# Reading an Antibody Interface: Binding a C_GCAxxG_C_C Family Protein

Close to the start of the target's chain, an exposed arginine sits where one antibody domain can surround it with aromatic rings and an acid. The target is a C_GCAxxG_C_C family protein from a Clostridiales bacterium, and the binder is an antibody Fv made of VH and VL. Both the structures and the binding outcomes below are computed, the latter by scoring interfaces that a model generated; nothing was measured.

Target sequence: MNQQKNRVYILESDALNCAQKVVSLFCEQCGIPQETALRIAHPFGGGLRAGEACGALAGALMIVGLTHGNPDPRTPEDRAACDVRAAEFSRRFKELNGHITCRDLLGIDTSVGENRALANAQGVFHSVCPSVIENTVRLLEELGYGE

Starting binder: VH: EVKLHQSGAELVNPGASVKISCKAPGYSYTGRWIEWVKQRPGHGLEWIGEISLDSGRTNYNEKFKDKATFTADTSSNTAYMQLSSLTSDDSAVYYCAKTAARYWGQGTTVTVSS VL: DIELTQSPSSMYASLGERVTITCKASQDIFGTINWFQQKPGKSPKTLIYHASKLKDGVPSRFSGSGSGQDYSLIISSLEFEDMGIYYCLQLYSRPRTFGGGTKLELK

Computed backbone of the complex, before any changes:
Amino acid sequence: MNQQKNRVYILESDALNCAQKVVSLFCEQCGIPQETALRIAHPFGGGLRAGEACGALAGALMIVGLTHGNPDPRTPEDRAACDVRAAEFSRRFKELNGHITCRDLLGIDTSVGENRALANAQGVFHSVCPSVIENTVRLLEELGYGE
Amino acid sequence: EVKLHQSGAELVNPGASVKISCKAPGYSYTGRWIEWVKQRPGHGLEWIGEISLDSGRTNYNEKFKDKATFTADTSSNTAYMQLSSLTSDDSAVYYCAKTAARYWGQGTTVTVSS
Amino acid sequence: DIELTQSPSSMYASLGERVTITCKASQDIFGTINWFQQKPGKSPKTLIYHASKLKDGVPSRFSGSGSGQDYSLIISSLEFEDMGIYYCLQLYSRPRTFGGGTKLELK
């Protein structure tokens, strides 16, 4: 226990963003070192740094891509396994959380002006993001990702 | 090699309760849900529900919510299923599984005597 | 609940024969299906997950295919140790549901 990071340690981190939290839970099962996954996921926080797609959703779609993505597609069919699953995941995510964008989930666009400081002062990241991340991780596990 | 180890066979009287254990190996970040499955001849396989080894949260198949109760001991990485008010219909082999049923326990046979 | 209709319920096949077992879902399950084998008196052993991914340690003669509602398990060249009962299992939604099984026997 004390010599290994655990799920609670990752999910409760004040330093990791939503994309980093999701991808770091699943990345080693996909053959990607945790450091690499954290570096790739970093810019996807804050809705692509623009209040757009939720970082938790982005992190999950990275896992879908690592599992089903085709690195050398030659025909449209070669993309289908990943594309169909990614679209359905996004639809289920929206169903569970109400929105797919960071600004809509938080009720504030943290990429504009001083809104990030306001969001921090209001505790929005602590009141909204944990449940969105939990829903995202549970959905990945329900659909058979992990281990 | 992921191995789930279940408690041994049970012979029990009608109306009694039984508690089955399922011990998961080591720690992992994912696959923290233990699922339970019932198998009877002529009735196929039925998903009973699941429990999180982290939070203790449960999801029950509605068919079994008045029959089965799940608990977990996070420190020992062990899930439990209690079956109550046993009848002959509860005689079955019960499996635990993890990681969306990619890994299965060895099964626990429950026999309800008449 | 999502219903899985598995076919055939039983079959006889010869060593070296190509075997195909099918599973039809009552709705789109988006490739969220496992296949597992169970021998008499033994626990289930998962062969295929996410419709087409071979679990580590499973022989390459096993494969899975399909999309939408229609899925197949294929054994390219039957071996003696492949006798047993095969099941599909959907993991798209709760409750998780199983096919009725296919008993595979040597001809």
């Amino acid at each position: 226990m004390n010599q290994q990071k655990n799920r609670v340690y990752i999910l409760e981190s004040d330093a990791l963003n939503c994309a980093q939290k999701v991808v770091s839970l699943f990345c080693e099962q996909c053959g990607i070192p945790q450091e690499t996954a954290l570096r790739i996921a970093h810019p996807f926080g804050g809705g692509l740094r623009a209040g757009e797609a939720c970082g938790a959703l982005a992190g999950a779609l990275m896992i879908v891509g690592l599992t089903h993505g085709n690195p050398d597609p030659r025909t449209p069919e070669d993309r289908a396994a990943c594309d169909v699953r990614a679209a359905e995941f996004s639809r289920r995510f929206k169903e569970l959380n109400g929105h797919i964008t960071c600004r809509d989930l938080l009720g504030i666009d943290t990429s504009v002006g001083e809104n990030r400081a306001l969001a921090n002062a209001q505790g929005v990241f602590h009141s909204v993001c944990p449940s969105v991340i939990e829903n995202t991780v549970r959905l990945l596990e329900e659909l058979g990702y992990g281990e | 090699e992921v191995k789930l180890h279940q408690s041994g066979a049970e012979l029990v009287n009608p109306g009694a309760s039984v508690k089955i254990s399922c011990k998961a190996p080591g720690y992992s970040y994912t696959g923290r849900w233990i699922e339970w499955v019932k198998q009877r001849p002529g009735h196929g396989l039925e998903w009973i529900g699941e429990i999180s080894l982290d939070s203790g949260r449960t999801n029950y198949n509605e068919k079994f919510k008045d029959k089965a109760t799940f608990t977990a001991d996070t420190s020992s990485n062990t899930a439990y299923m209690q079956l109550s008010s046993l009848t002959s219909d509860d005689s079955a082999v019960y499996y635990c599984a993890k990681t969306a049923a990619r890994y299965w326990g060895q099964g626990t046979t429950v026999t309800v005597s008449s | 609940d999502i219903e899985l209709t598995q076919s055939p319920s039983s079959m006889y096949a010869s060593l070296g024969e190509r075997v195909t077992i099918t599973c039809k879902a009552s709705q789109d399950i988006f490739g969220t299906i496992n296949w597992f084998q169970q021998k008499p008196g033994k626990s289930p052993k998962t062969l295929i997950y996410h419709a087409s991914k071979l679990k580590d340690g499973v022989p390459s003669r096993f494969s899975g295919s399909g999309s939408g509602q229609d899925y197949s398990l294929i054994i390219s060249s039957l071996e003696f140790e492949d006798m047993g009962i095969y099941y599909c299992l959907q993991l798209y939604s709760r409750p998780r549901t199983f096919g009725g099984g296919t008993k595979l026997e040597l001809k």

Residues are numbered sequentially along each chain, not by an antibody scheme. The arginine is target Arg7. In the starting model, VH Tyr27 and Tyr29 approach it, VH Arg32 lies against it, and VH Asp54 forms a salt bridge with it. The rest of the site is rich in acids, notably Glu134, Glu141, Glu142 and Glu147, with target Arg138 among them.

## The light-chain edge and the CDR-H1 loop

The first step combined VL Phe30 to Ala in CDR-L1 with VL Ser93 to Thr in CDR-L3. The pair is predicted to be deleterious, so the parent stayed as it was. Phe30 had rested against target Val84 and Glu88, while Ser93 only grazed Glu142. The variant could not be modelled reliably, but alanine lacks the ring that covered Val84, which may have contributed.

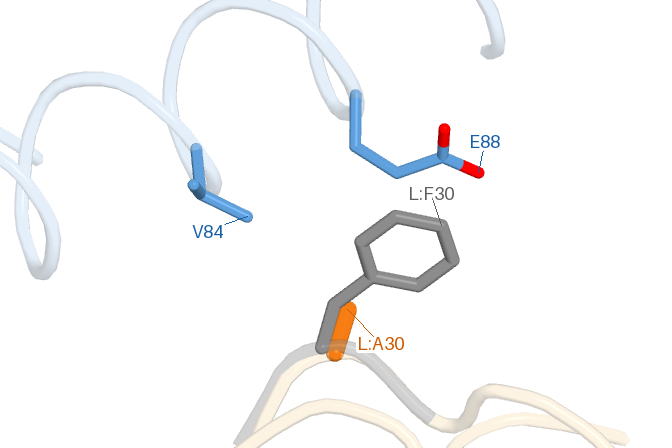
VL Phe30 to Ala, with the old side chain in gray, the new one in orange, and target Val84 and Glu88 in blue. Throughout, dashed lines are the polar contacts of just the one model drawn; some don't hold up in repeat predictions, and the text doesn't count them.

Next came VH Tyr27 to Leu and VH Thr30 to Lys, both in CDR-H1. Together they are predicted to be deleterious, and the parent was kept. Tyr27's side chain had hydrogen-bonded to the backbone of Arg7; Thr30 had touched Leu25, Phe26 and Gly146 and bonded to the backbone of Glu147. Leucine cannot form a side-chain hydrogen bond, a likely cost, though the new contacts are unknown.

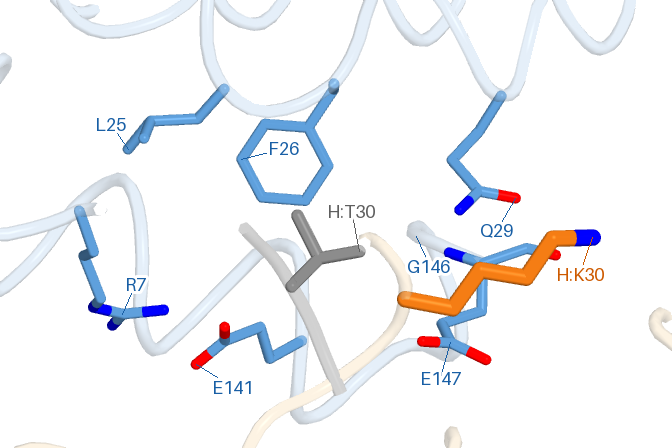
VH Thr30 to Lys, near target Arg7, Leu25, Phe26 and Glu147.

VH Ser28 to Glu in CDR-H1 was then paired with VH Thr99 to Trp in CDR-H3. This step, too, is predicted to be deleterious and left the parent in place. In the parent, Ser28 hydrogen-bonded to target Glu147 and Thr99 lay against the same residue. A glutamate at 28 would probably bring negative charge towards negative charge, although no trustworthy model of the variant confirms it.

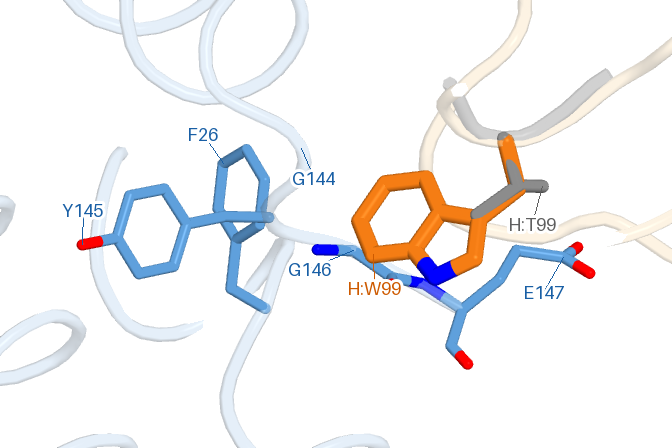
VH Thr99 to Trp, near target Phe26, Gly144, Tyr145 and Glu147.

## CDR-H2, CDR-H3 and their neighbors

VH Arg57 to Tyr in CDR-H2 and VL Tyr92 to His in CDR-L3 were made together. The prediction is deleterious, and neither was carried forward. Arg57 had a salt bridge with target Glu134, despite sitting near the like-charged Arg138; Tyr92 had bonded to Glu88 and Arg91. Tyrosine cannot replace the salt bridge, which plausibly outweighs any relief from repulsion.

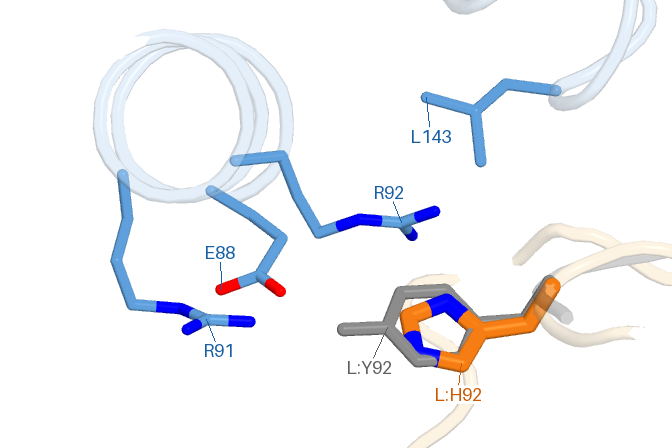
VL Tyr92 to His, near target Glu88, Arg91, Arg92 and Leu143.

Two neighbors in CDR-H3 changed next: VH Thr99 to Lys and VH Ala100 to Tyr. The double substitution is predicted to be deleterious, leaving the parent unchanged. Thr99 had rested on target Glu147 and Ala100 on Gly144. Lysine should attract Glu147, so charge offers no ready explanation; both newcomers are larger than the residues they replaced, and crowding is a reasonable suspicion.

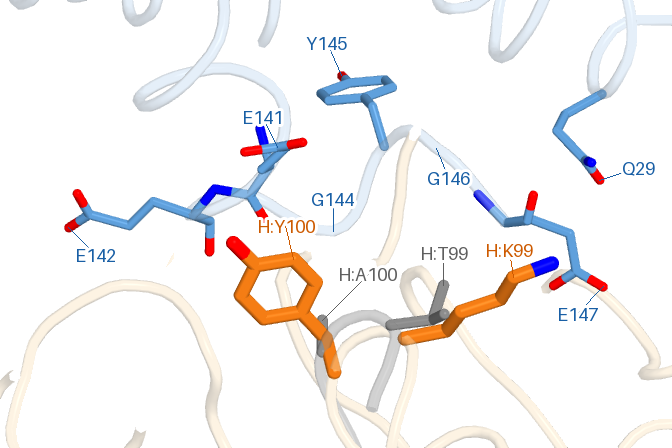
VH Thr99 to Lys and Ala100 to Tyr, near target Glu141, Glu142, Gly144 and Glu147.

VH Arg32 to Tyr in CDR-H1 was joined to VL Arg96 to Tyr in CDR-L3. Predicted to be deleterious, the pair was dropped. Arg32 had lain against target Arg7, and the side chain of Arg96 had bonded to the backbone of Glu142. Losing a positive charge beside the acidic Glu142 may be part of the cost.

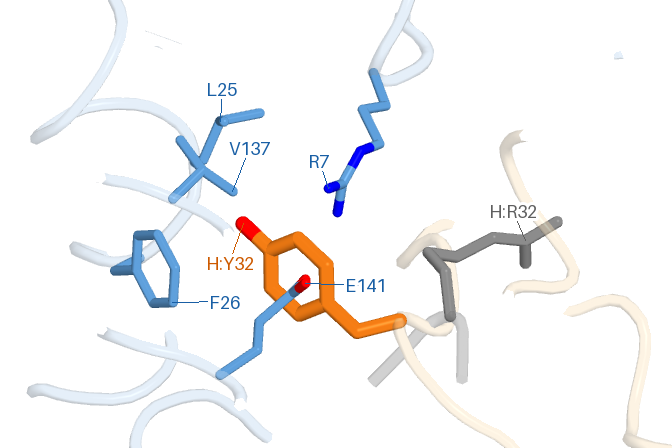
VH Arg32 to Tyr, near target Arg7, Leu25, Phe26 and Glu141.

Arg32 to Tyr returned in the following step, now with VH Ala100 to Lys. Again the combination is predicted to be deleterious, and the parent held. The old contacts were with Arg7 and Gly144 respectively. Removing an arginine from beside Arg7 might have been expected to ease repulsion, so the contacts do not explain this result, and the two substitutions cannot be separated.

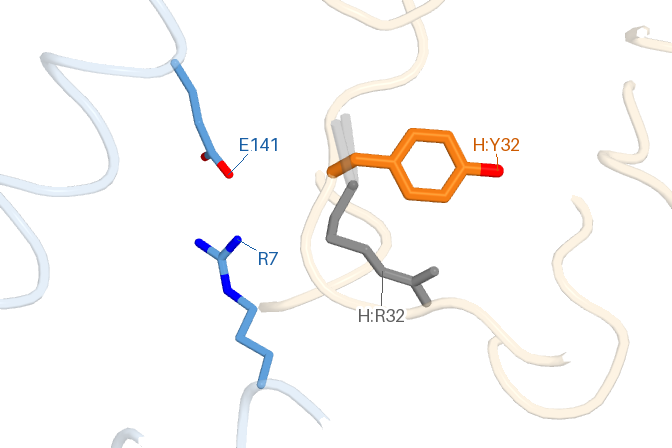
VH Arg32 to Tyr, near target Arg7 and Glu141.

VH Tyr27 to Asp was tried with VL Lys53 to Leu in CDR-L2. The result is predicted to be deleterious, and both were set aside. Tyr27 had bonded to the backbone of Arg7, and Lys53 to the backbone of target Thr67. Leucine cannot hydrogen-bond through its side chain, so the Thr67 contact was probably weakened; what Asp27 does is unknown.

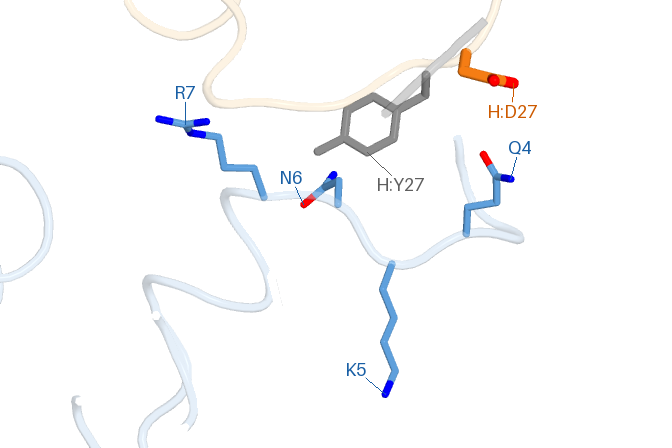
VH Tyr27 to Asp, near target Gln4, Lys5, Asn6 and Arg7.

## Behind the contact surface

VH Ala101 to Leu in CDR-H3 and VL Ile33 to Leu in CDR-L1 formed the next step. The pair is predicted to be beneficial, and both substitutions entered the parent. Neither position touches the target steadily, before or after, but the modelled pose shifted. VH Glu35 and Glu50 gained salt bridges with target Arg138, and VH Trp33 now met Glu134. In exchange, Ser28 lost its bond to Glu147, and Thr30 its contacts with Leu25 and Gly146. The new charge pairing at Arg138 may account for the gain.

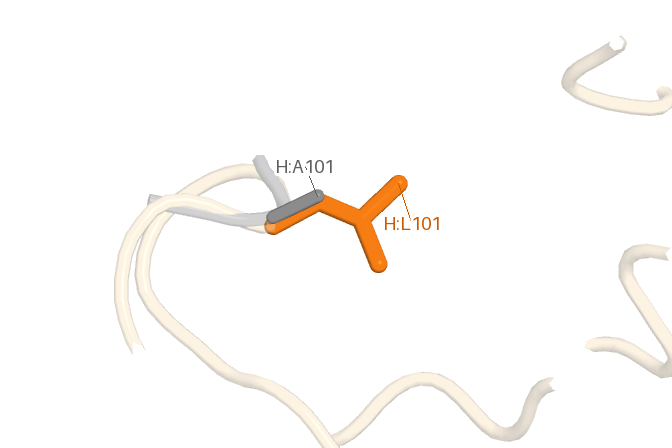
VH Ala101 to Leu, where no target residue is close enough to be drawn.

## The acidic rim and the light-chain arginines

From this new parent, VH Arg102 to His in CDR-H3 was combined with VL Tyr92 to Ser. The pair is predicted to be strongly deleterious and was not kept. Arg102 now bonded to the backbone of target Glu141 and lay along Glu147, while Tyr92 bonded to Arg91 and rested on Arg92. Histidine is shorter and less reliably charged than arginine, which probably suits this acidic patch less well.

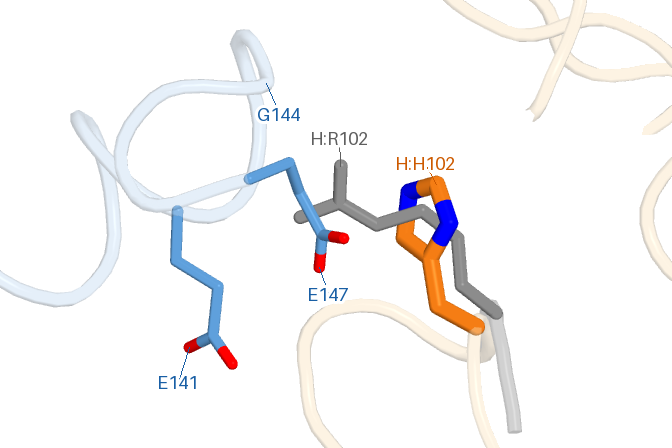
VH Arg102 to His, near target Glu141, Gly144 and Glu147.

VH Gly31 to Arg in CDR-H1 came with VL Tyr92 to Phe. Together they are predicted to be highly deleterious, and the parent stood. Gly31 had offered its own backbone for a hydrogen bond to target Glu141; Tyr92 had bonded to Arg91. A bulky arginine in place of glycine may disturb that close approach, but the missing tyrosine hydroxyl is an equally open possibility.

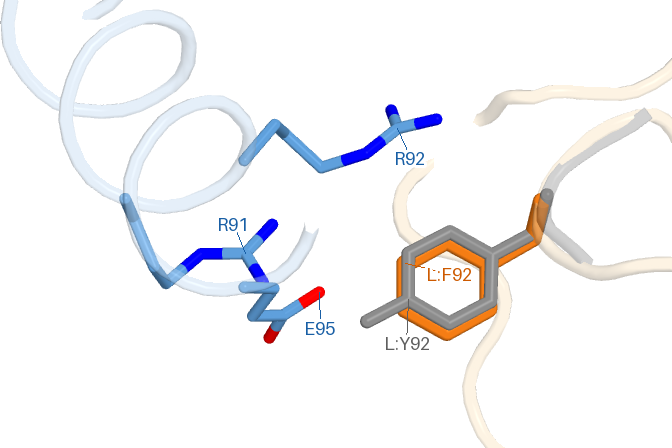
VL Tyr92 to Phe, near target Arg91, Arg92 and Glu95.

VH Tyr27 to Leu reappeared, this time with VL Arg96 to Asn. The prediction is strongly deleterious, so neither was adopted. Tyr27 had contacted Asn6 and Arg7, and Arg96 had formed a salt bridge with target Glu142 despite the nearby Arg138. Asparagine carries no charge to maintain that bridge, a likely source of some of the loss.

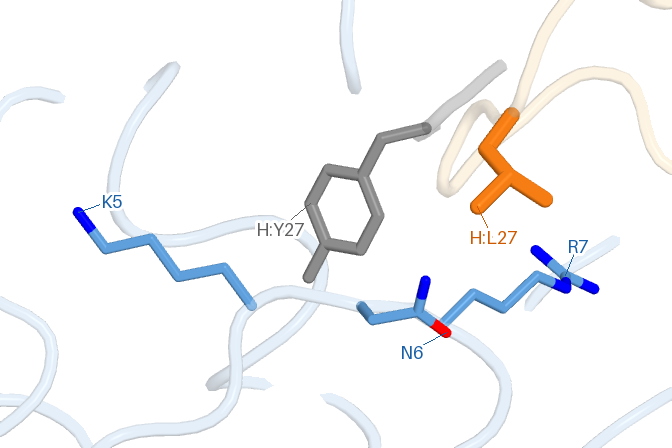
VH Tyr27 to Leu, near target Lys5, Asn6 and Arg7.

VH Ser55 to Ile in CDR-H2 was matched with VL Phe30 to Tyr. This step is predicted to be far more deleterious than neutral, and the parent was retained. Ser55 had hydrogen-bonded to target Glu134, whereas Phe30 now made only slight contact with Glu88 and Arg91. Isoleucine's side chain cannot hydrogen-bond, so it probably left Glu134 poorly satisfied.

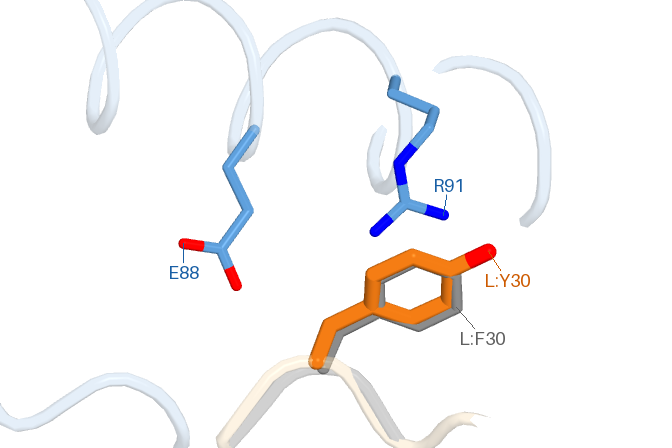
VL Phe30 to Tyr, near target Glu88 and Arg91.

## Arg138 and the CDR-H3 arginine

VH Ser28 to Thr was paired with VH Glu50 to Leu in CDR-H2. The two are predicted to be strongly deleterious together and went no further. Ser28 had little contact left beyond a light touch on Arg7, but Glu50 held a salt bridge with target Arg138. Leucine cannot form one, which is the likelier reason for the loss.

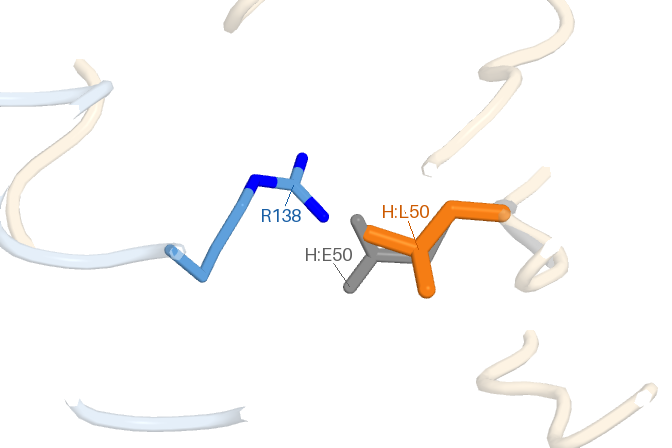
VH Glu50 to Leu, near target Arg138.

VH Ser28 to Asp and VH Arg102 to Asn followed. Predicted to be severely deleterious, they left the parent unaltered. Arg102 had bonded to the backbone of Glu141 and lain against Glu147. Asparagine is shorter and uncharged, so it probably serves this acidic corner less well; the share owed to Asp28 cannot be told.

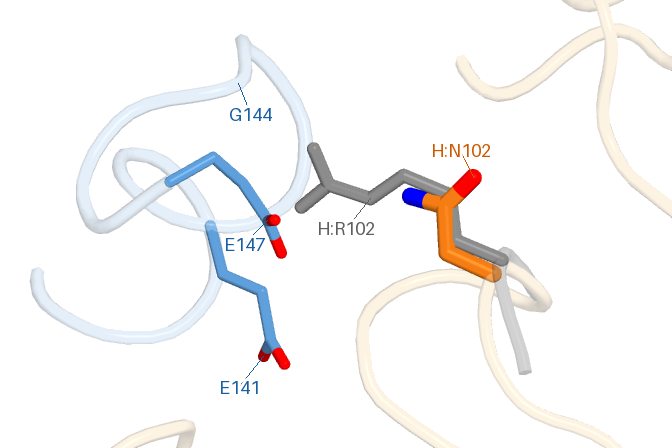
VH Arg102 to Asn, near target Glu141, Gly144 and Glu147.

## The tip of CDR-H1

VH Tyr27 to His was introduced with VL Ser52 to Asp in CDR-L2. This combination is predicted to be beneficial, and both joined the parent. The contacts do not explain why: His27 lost Tyr27's contacts with Asn6 and Arg7, Asp52 reached nothing steadily, and VL Tyr92 gave up its bond to Arg91. That bond, then, is not indispensable in the model.

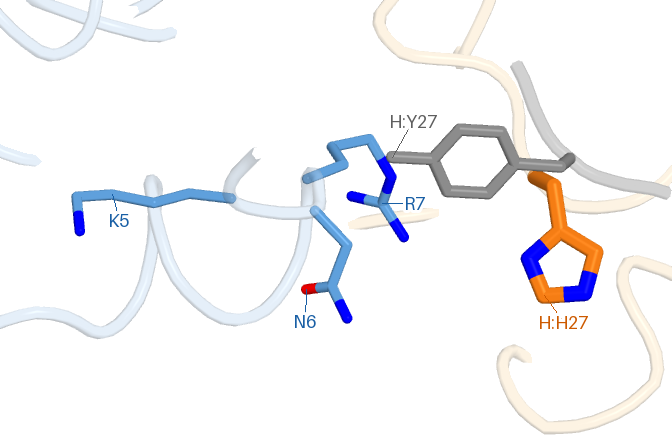
VH Tyr27 to His, near target Lys5, Asn6 and Arg7.

VH Tyr29 to Arg was then made with VH Ala100 to Ser. The pair is predicted to be strongly deleterious, and the parent was kept. Here the variant's contacts could be modelled. Arg29 gained bonds to Gln34 and the backbone of Ser24 but lost Tyr29's contacts with Gln4, Asn6 and the side of Arg7; Ser100 bonded to the backbone of Glu141. The pose shifted, Thr30 gained contacts, and Glu35 and Glu50 both lost their salt bridges with Arg138. Those lost charge pairs may outweigh the local gains.

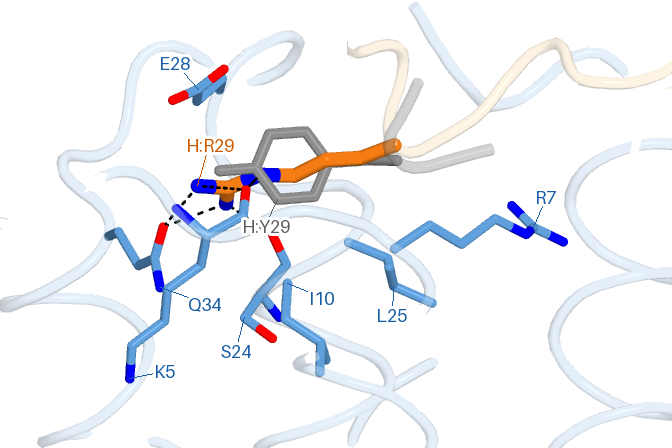
VH Tyr29 to Arg, near target Arg7, Leu25, Glu28 and Gln34.

## What this target wants from a binder

The best design overall is the parent that entered that comparison. It carries VH Tyr27 to His and Ala101 to Leu, with VL Ile33 to Leu and Ser52 to Asp, and is predicted to be a large improvement on the start, through an interface modelled with moderate confidence.

Final binder: VH: EVKLHQSGAELVNPGASVKISCKAPGHSYTGRWIEWVKQRPGHGLEWIGEISLDSGRTNYNEKFKDKATFTADTSSNTAYMQLSSLTSDDSAVYYCAKTALRYWGQGTTVTVSS VL: DIELTQSPSSMYASLGERVTITCKASQDIFGTLNWFQQKPGKSPKTLIYHADKLKDGVPSRFSGSGSGQDYSLIISSLEFEDMGIYYCLQLYSRPRTFGGGTKLELK

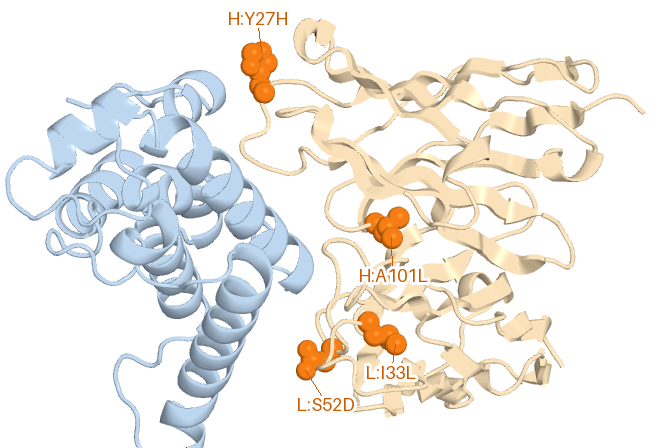
The whole final complex, with the target in pale blue, the binder in pale orange, and the side chains that differ from the start as orange spheres.

The predictions favor matching charge to charge. Target Arg138 wants acids, supplied by VH Glu35 and Glu50. The acidic rim wants arginines: VH Arg57 for Glu134, VH Arg102 for Glu141 and Glu147, and VL Arg94 and Arg96 for Glu142. Wherever Arg57, Arg102 or Arg96 was replaced, the prediction worsened, though always alongside a second substitution.

Around Arg7, the predictions favor keeping VH Tyr29, which also reaches Leu25 and Ile10, and Asp54, which was never varied. At VH position 27, histidine was favored where leucine and aspartate were not, but it arrived with VL Asp52 and its benefit is unexplained. VL Tyr92 is best left alone, since histidine, serine and phenylalanine all featured in losing pairs.

It seems wise to avoid uncharged replacements for the charged residues that form salt bridges, and large side chains at VH Thr99 and Ala100, with the same caution about paired substitutions. Finally, residues that never touch the target deserve attention: VH Leu101 and VL Leu33 came with a shift in pose that brought Arg138 its acidic partners.